Student: What is the starting design, and how does it sit on its target?

The binder is a nanobody: EVQLVESGGGLVQAGGSLGLSCSASGLTLSSGINGWYRQAPGKQREFVARILNDGTTNYADTVKGRFTISRDNAKNTVYLQMNSLKPEDTAVYYCSSYTPSFKDYWGQGTLVTVSS

The target is a histidine-containing phosphotransfer (HPt) domain protein from Glaciimonas: MNQANSYIYIDPLVLFNATGGDIESFRSLSHTFLEIAPPMFERLKTAILVGDAKLIGREIHSFRGTTALVGAIQLTSSLVELEQLVQDQGVSYLAQHIGKLWLLFCLVTQEVKDSIMYFQGDLG

In silico complex, binder last:
Amino acid sequence: MNQANSYIYIDPLVLFNATGGDIESFRSLSHTFLEIAPPMFERLKTAILVGDAKLIGREIHSFRGTTALVGAIQLTSSLVELEQLVQDQGVSYLAQHIGKLWLLFCLVTQEVKDSIMYFQGDLG
Amino acid sequence: EVQLVESGGGLVQAGGSLGLSCSASGLTLSSGINGWYRQAPGKQREFVARILNDGTTNYADTVKGRFTISRDNAKNTVYLQMNSLKPEDTAVYYCSSYTPSFKDYWGQGTLVTVSS
């Protein structure tokens, strides 16, 4: 992927190839990601803060499926690790991970926005 | 309320250097992700550099080794030092702040022209 150097936190070719190289579908799904993913993060954050292990597991599972669609390997891996931590050690120390998770998610959303601009062509 | 104000743009010869700054009011830059984007005539706005709340920096490949982003938290200001400028660096440069609440703020832009 020759654009990898402008994208550190996503791989836009994952979604682009999944659409069969259809730019309109890529843009539409990227915009959908930007609409649905922030509420998913907020639900996960809330679940962590209230300490509900079953809700945390459900929200992680749902969220990491969404982050994988945009090729967000670092964020997806962090969510997998968080899921394992819940299973192994419970929910007591998860709140300290919210800041790092937020930073990764913000970088992912910023790069999805950047990728939409790149695949639009000239604005003229 | 929230304002980002760029300064430092101008005309410079190829191979020269130029420093941009972006002062913020109404928000604290260090709580979010701050960046520089640029838009050349007839082109789309593109990522140039960003600095994270922990101080980590990222650069577009086209500017690595030539541009340096930095932030002065006490002055609530982010900077872009541009060295070894090329004509293809000619663009309007915008600073940005991406906040913890997922909101983008943009400055008005400052024009950089690199003559050959």
């Amino acid at each position: 992927m020759n654009q990898a150097n402008s994208y550190i936190y996503i791989d836009p070719l994952v979604l682009f190839n999944a659409t069969g190289g259809d730019i309109e579908s890529f843009r539409s799904l990227s915009h959908t990601f930007l609409e649905i993913a922030p509420p998913m993060f907020e639900r996960l954050k809330t679940a962590i803060l209230v300490g509900d292990a079953k809700l945390i597991g459900r929200e992680i599972h749902s969220f990491r499926g969404t982050t994988a669609l945009v090729g967000a390997i670092q964020l997806t891996s962090s969510l997998v690790e968080l899921e394992q931590l819940v299973q192994d050690q419970g929910v007591s120390y998860l709140a300290q991970h919210i800041g790092k998770l937020w930073l990764l998610f913000c970088l992912v959303t910023q790069e999805v926005k950047d990728s939409i601009m790149y695949f639009q062509g000239d604005l003229g | 309320e929230v304002q980002l104000v760029e300064s430092g743009g101008g005309l410079v010869q190829a191979g020269g250097s130029l420093g941009l700054s972006c002062s913020a009011s109404g928000l604290t830059l260090s709580s979010g992700i701050n960046g520089w984007y640029r838009q050349a005539p007839g082109k789309q706005r593109e990522f140039v550099a960003r600095i994270l709340n922990d101080g980590t920096t990222n650069y577009a490949d086209t500017v690595k080794g030539r541009f340096t982003i930095s932030r002065d938290n006490a002055k609530n200001t982010v900077y872009l030092q541009m060295n070894s400028l090329k004509p293809e660096d000619t663009a309007v440069y915008y600073c940005s702040s991406y906040t913890p609440s997922f909101k983008d703020y943009w400055g008005q832009g400052t024009l950089v022209t690199v003559s050959s």

Tutor: All structures and outcomes here are model predictions, untested by experiment. Numbering is sequential along each chain, not by an antibody scheme.

The binder lies mainly along one target helix. Its Ile33 and Leu52 cover the target's Leu103 and Leu107, while its CDR3 residues Tyr98, Pro100 and Phe102 reach the stretch from Trp102 to Gln110. Binder Arg50 forms salt bridges with target Glu111 and Asp114, and binder Asp104 with target Lys113. The binder's Asn58 rests against a target loop at Ile8 and Tyr9.

Student: What does F102E do to the predicted strength of the complex?

Tutor: It weakens it. Binder Phe102 nestles among the target's Pro38, Phe41, Trp102, Phe105 and Cys106, whereas glutamate makes no lasting contact. A charge probably suits this greasy patch poorly.

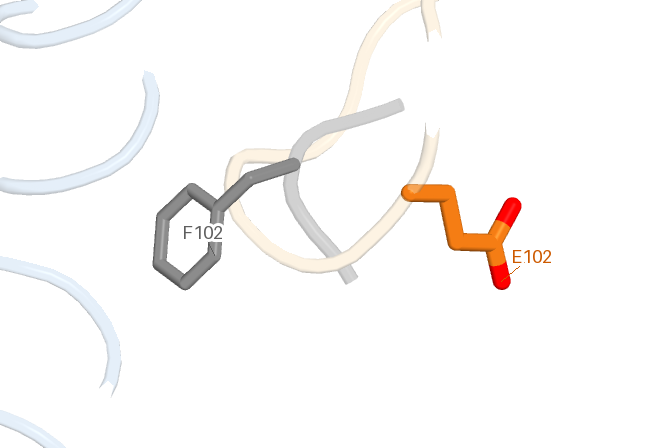
F102E, with the old binder overlaid on the new pose and no target residue near enough to draw; close-ups show old side chains gray, new ones orange and target residues blue. The close-ups each come from a single predicted structure, whose polar contacts are dashed; the text follows the consensus of the predictions, so the two can differ.

Student: How does K103E/D104S compare with the starting design?

Tutor: It probably outperforms it, and becomes the current lead. The binder's Glu103 and Ser104 only graze target Lys113, so the salt bridge goes, but binder Tyr98 now leans on that lysine and Phe102 gains a backbone hydrogen bond to it. These may compensate, though neither mutation can be credited alone.

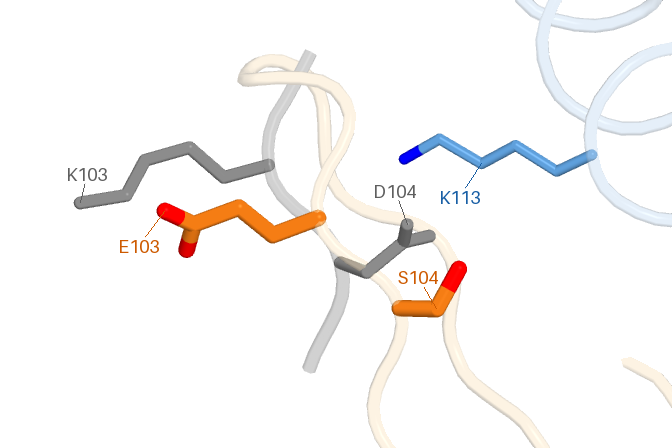
K103E/D104S beside target Lys113.

Student: How does predicted binding shift, if at all, with L52K/N58Y?

Tutor: It shifts sharply downward, with no reliable pose. In the lead, binder Leu52 covers target Leu103 and Leu107, and Asn58 hydrogen-bonds to target Tyr9. Either a charge beside the leucines or a bulky ring against the loop could be responsible.

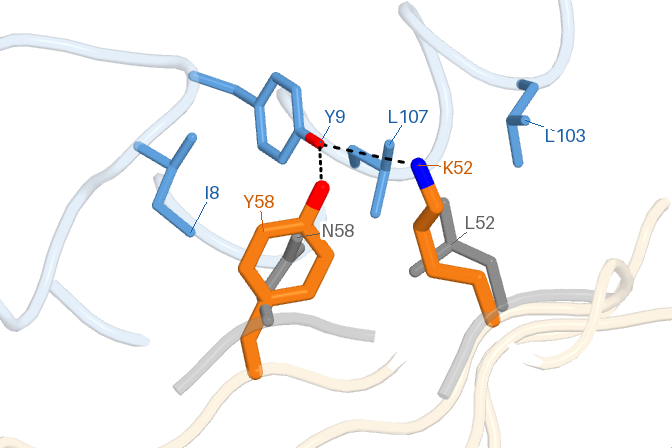
L52K/N58Y with target Ile8, Tyr9, Leu103 and Leu107.

Student: Would you expect N53L/F102G to loosen the binder's hold?

Tutor: Yes, it is predicted to loosen greatly, and the binder cannot be placed with confidence. Its Asn53 has little contact to lose, but glycine removes the ring lying against target Pro38, Phe105 and Cys106. That is the likelier cause, although Leu53 may contribute.

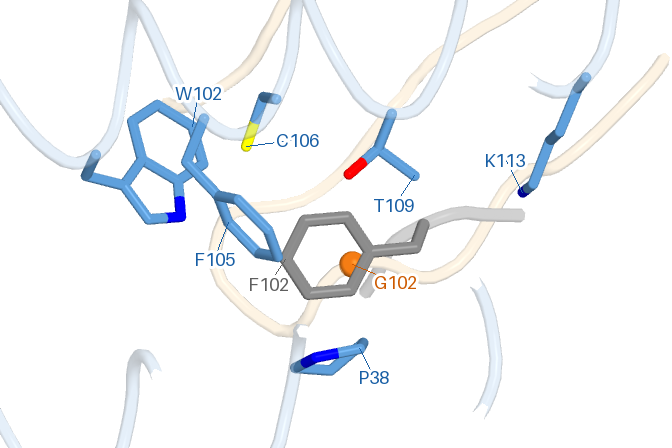
F102G with target Pro38, Trp102, Phe105 and Cys106.

Student: Following L52A/N53P, how does the binder compare with the current lead?

Tutor: It is predicted to bind better, and takes over as lead. Binder Ala52 gives up target Leu107 but keeps Leu103, against which the binder's Pro53 and Asp54 now settle too. A smaller side chain and a stiffer turn may together fit CDR2 more snugly around that leucine.

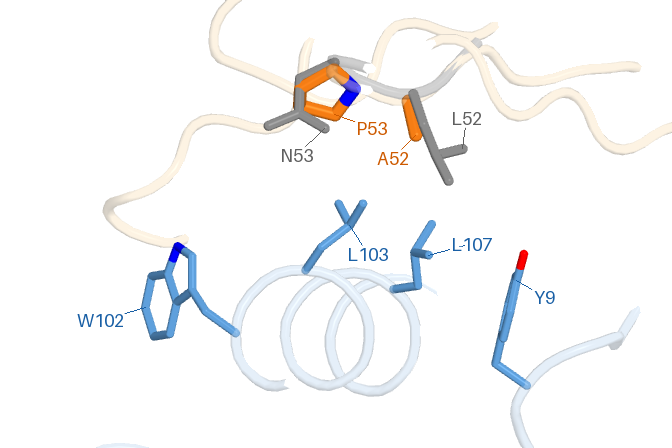
L52A/N53P near target Leu103 and Leu107.

Student: Does N58E show enhanced predicted affinity over this lead?

Tutor: No, it is greatly diminished. Glutamate keeps asparagine's packing on target Ile8 and Tyr9 and its hydrogen bond to Tyr9, so the contacts don't explain the drop. A partly buried negative charge is one possibility.

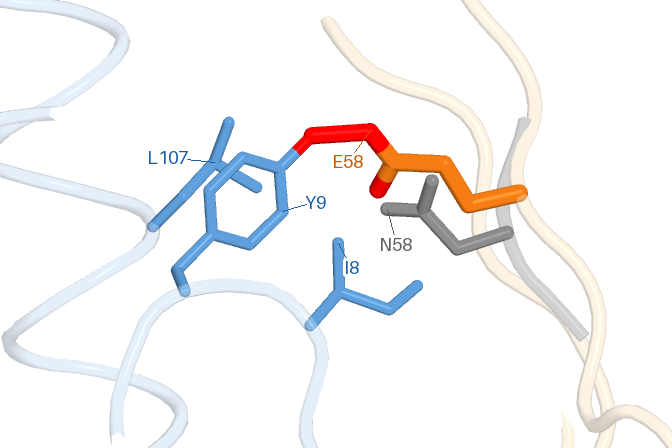
N58E beside target Ile8 and Tyr9.

Student: What does N58L do to the modelled strength of the complex?

Tutor: Nothing notable, so Asn58 stays. Leucine keeps target Ile8 but loses Tyr9, and the pose shifts: the hydrogen bond to target Gln110 passes from binder Arg50 to Tyr37. The bond to Tyr9 therefore seems dispensable.

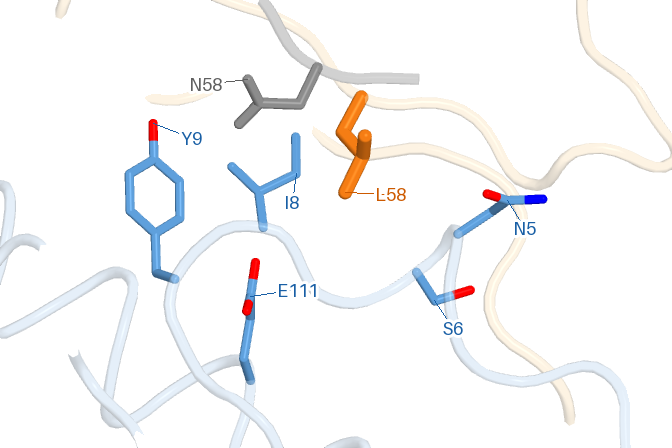
N58L near target Asn5, Ser6, Ile8 and Tyr9.

Student: How would you rate A52I/S104E against the current lead?

Tutor: It probably underperforms by a wide margin. Binder Ile52 reaches target Leu107 and Glu104 restores a salt bridge to Lys113, yet binder Asp54 leaves target Leu103 and Tyr98 leaves Lys113. Each mutation partly reverses an earlier change, and the regained contacts may displace more useful ones.

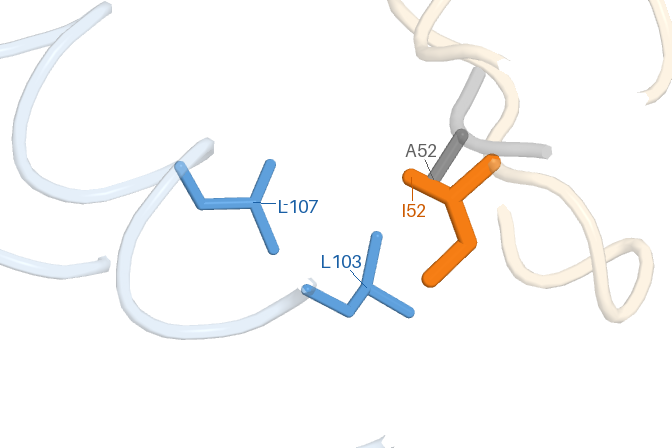
A52I against target Leu103 and Leu107.

Student: Does R50Y/Y59S move predicted binding either way?

Tutor: Steeply downward, and no convincing pose emerges. The lead's Arg50 hydrogen-bonds to target Gln110 and pairs with Glu111, while its Tyr59 has no stable contact. Losing the positive charge is the natural suspect, though it is not isolated here.

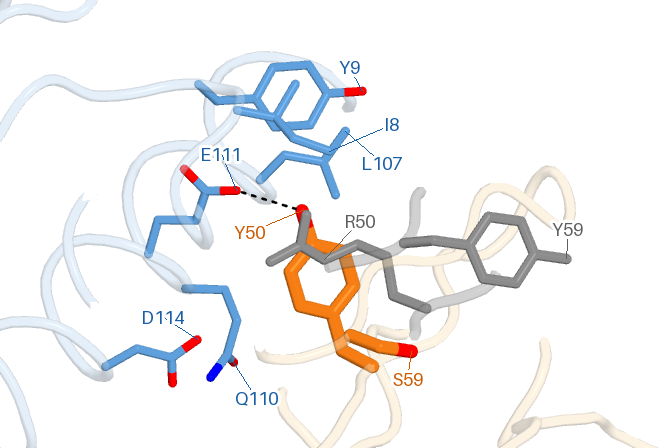
R50Y/Y59S with target residues including Gln110, Glu111 and Asp114.

Student: Would you expect N58I/P100Y to loosen the hold?

Tutor: Yes, considerably, in the prediction. Binder Tyr100 lies more fully against target Trp102 than proline does, but Ile58 loses the hydrogen bond to Tyr9, and binder Arg50 loses both Gln110 and Glu111. The arginine's disengagement may be the main cost, whichever mutation causes it.

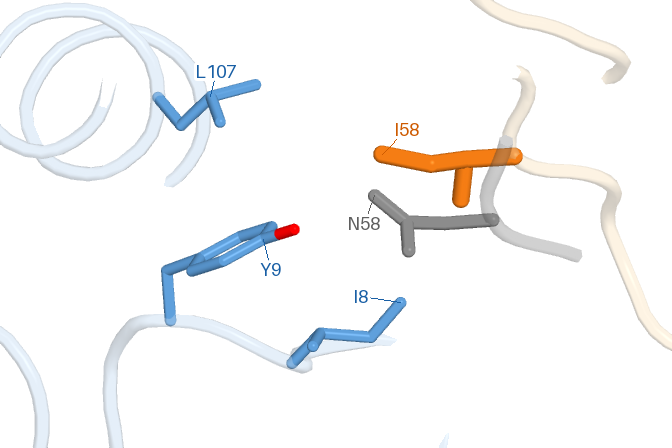
N58I near target Ile8, Tyr9 and Leu107.

Student: After Y59K/S104P, how does the binder compare with the lead?

Tutor: It is expected to bind much worse. Binder position 59 still has no firm contact, position 104 still just brushes target Lys113, and only Arg50's packing on target Glu111 is lost. That explains little, though proline might strain the base of CDR3.

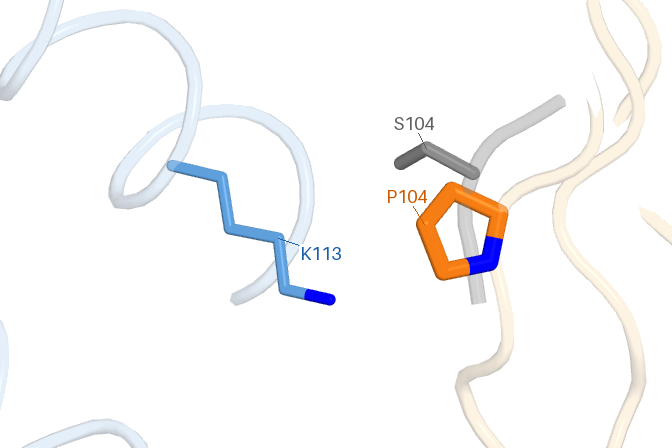
S104P beside target Lys113.

Student: Does I33V/R50Y enhance predicted affinity?

Tutor: No, it falls drastically, and the pose is unreliable. Valine trims a binder side chain that covers target Cys106 and Leu107, and tyrosine again removes the charge facing Glu111. Both R50Y mutants fare alike, which points to the arginine without proving it.

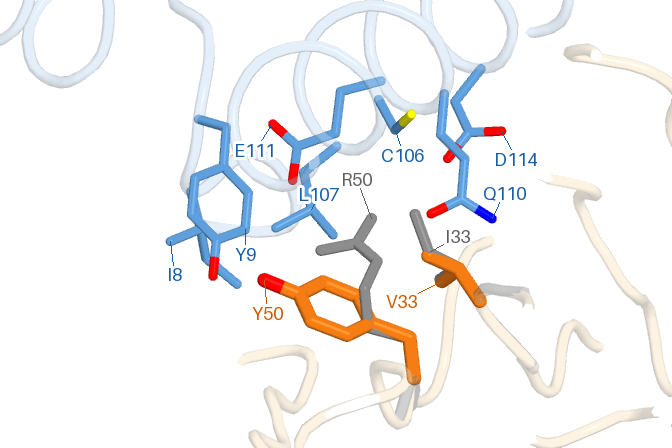
I33V/R50Y overlaid on the earlier design's pose, with target residues including Cys106, Leu107, Gln110 and Glu111.

Student: What does P100L do to the computed strength of the complex?

Tutor: It strengthens it, giving a new lead. The binder's proline scarcely reaches target Trp102, whereas leucine sits against both Trp102 and Cys106 and makes a backbone hydrogen bond to the tryptophan. Binder Phe47 also picks up target Ile8. The longer nonpolar side chain probably covers the helix surface better.

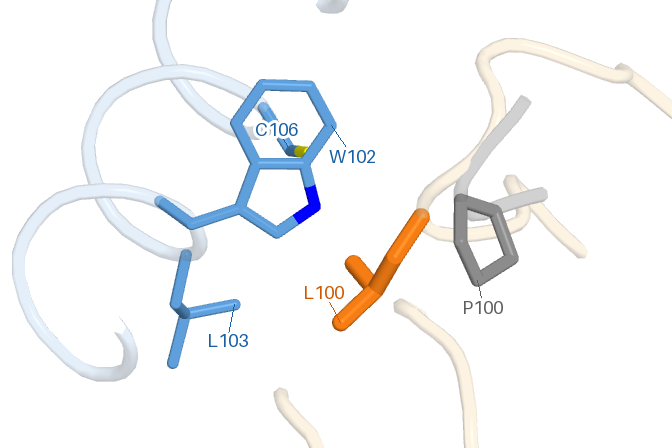
P100L with target Trp102, Leu103 and Cys106.

Student: How does Y98F/F102L measure up to this lead?

Tutor: It probably matches it, and is not carried forward. Binder Phe98 loses the hydrogen bond to target Thr109 but adds Cys106. Binder Leu102 keeps most of the hydrophobic patch, giving up Phe105 and the backbone bond to Lys113. Nonpolar coverage seems to matter more than those two bonds.

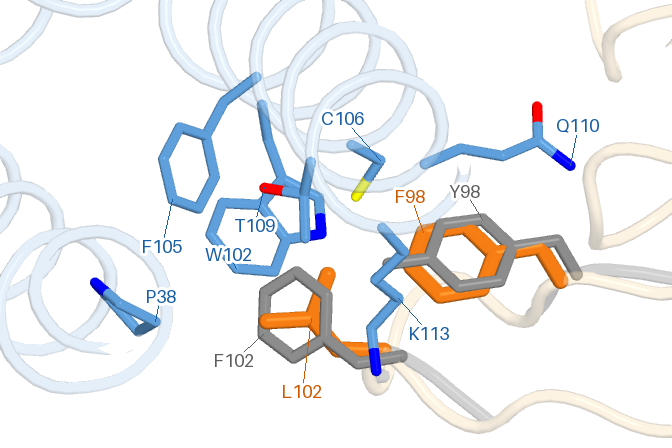
Y98F/F102L near target Pro38, Trp102, Cys106, Thr109 and Lys113.

Student: Which way, if any, does Y59F/F102W shift predicted binding?

Tutor: Far downward. The binder's new tryptophan keeps target Pro38, Phe105 and Cys106 but loses Trp102, Thr109 and Lys113, and binder Leu100 loses its hydrogen bond and its contact with Cys106. The larger ring may unseat CDR3, although Phe59, which drops a faint contact with target Ile8, could share responsibility.

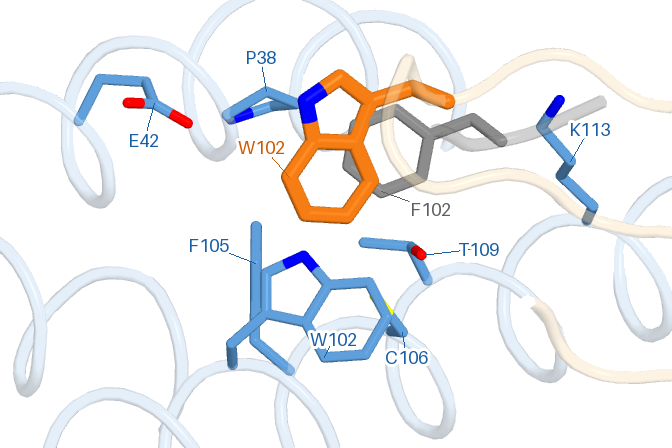
F102W with target residues including Pro38, Trp102, Phe105 and Cys106.

Student: Would you expect G32N/L100F to slacken the binder's grip?

Tutor: No, the predicted hold is about the same, and the lead stays. Binder position 32 remains out of contact. Phe100 adds target Leu103 but loses the backbone hydrogen bond, while binder Pro53 leaves Leu103 and Phe102 leaves Cys106. It looks like an even trade.

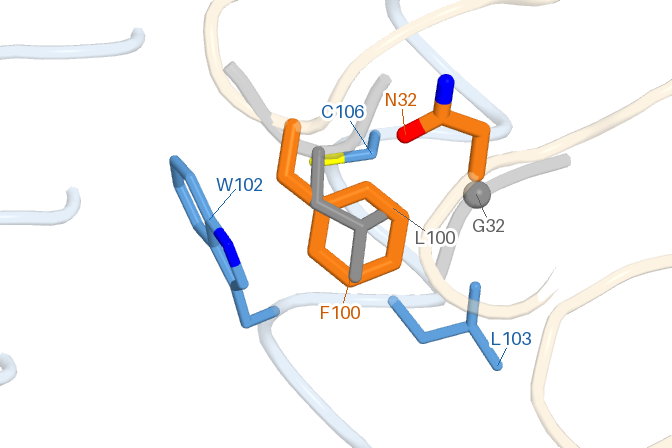
G32N/L100F with target Trp102, Leu103 and Cys106.

Student: Following Y59I, how does the binder compare with the current lead?

Tutor: It is predicted to bind comparably, so the tyrosine is kept. Isoleucine loses only a glancing contact with target Ile8, suggesting that this ring adds little to the interface.

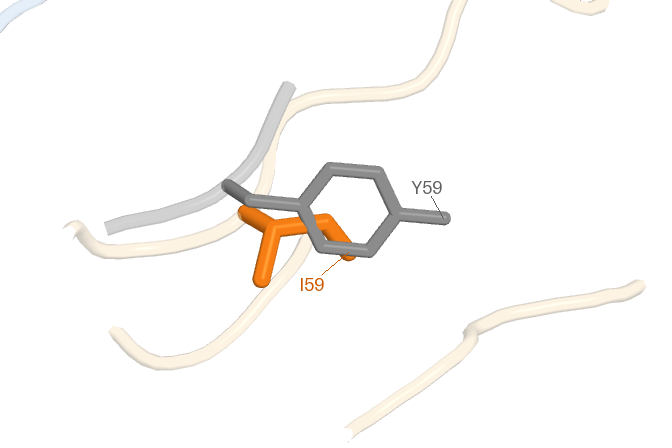
Y59I, with no target residue near enough to draw.

Student: Which design comes out best, and what does this target want?

Tutor: The best carries L52A/N53P/P100L/K103E/D104S. It is predicted to bind far better than the start, with a confidently modelled interface.

Its sequence is: EVQLVESGGGLVQAGGSLGLSCSASGLTLSSGINGWYRQAPGKQREFVARIAPDGTTNYADTVKGRFTISRDNAKNTVYLQMNSLKPEDTAVYYCSSYTLSFESYWGQGTLVTVSS

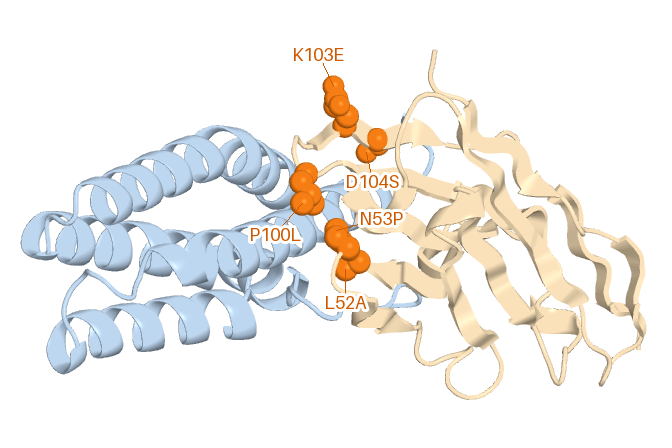
The final complex, with the target pale blue, the binder pale orange and side chains that differ from the start as orange spheres.

Tutor: The predictions favor nonpolar cover over the target's Pro38, Trp102, Phe105 and Cys106, from medium-sized hydrophobic side chains at binder positions 100 and 102. Leucine and phenylalanine each appear workable at both. They also favor compact Ala52 and Pro53 on target Leu103, Ile33 over Cys106 and Leu107, an aromatic ring at binder 98 along Thr109 and Lys113, and a positive Arg50 facing Gln110 and Glu111. Binder position 58 accepts neutral asparagine or leucine, and serine at 104 serves without a salt bridge.

The clearest things to avoid are glutamate at binder positions 58 and 102. On evidence from paired mutations only, the predictions also disfavor replacing Arg50 with tyrosine, lysine or isoleucine at 52, glycine or tryptophan at 102, and glutamate or proline at 104.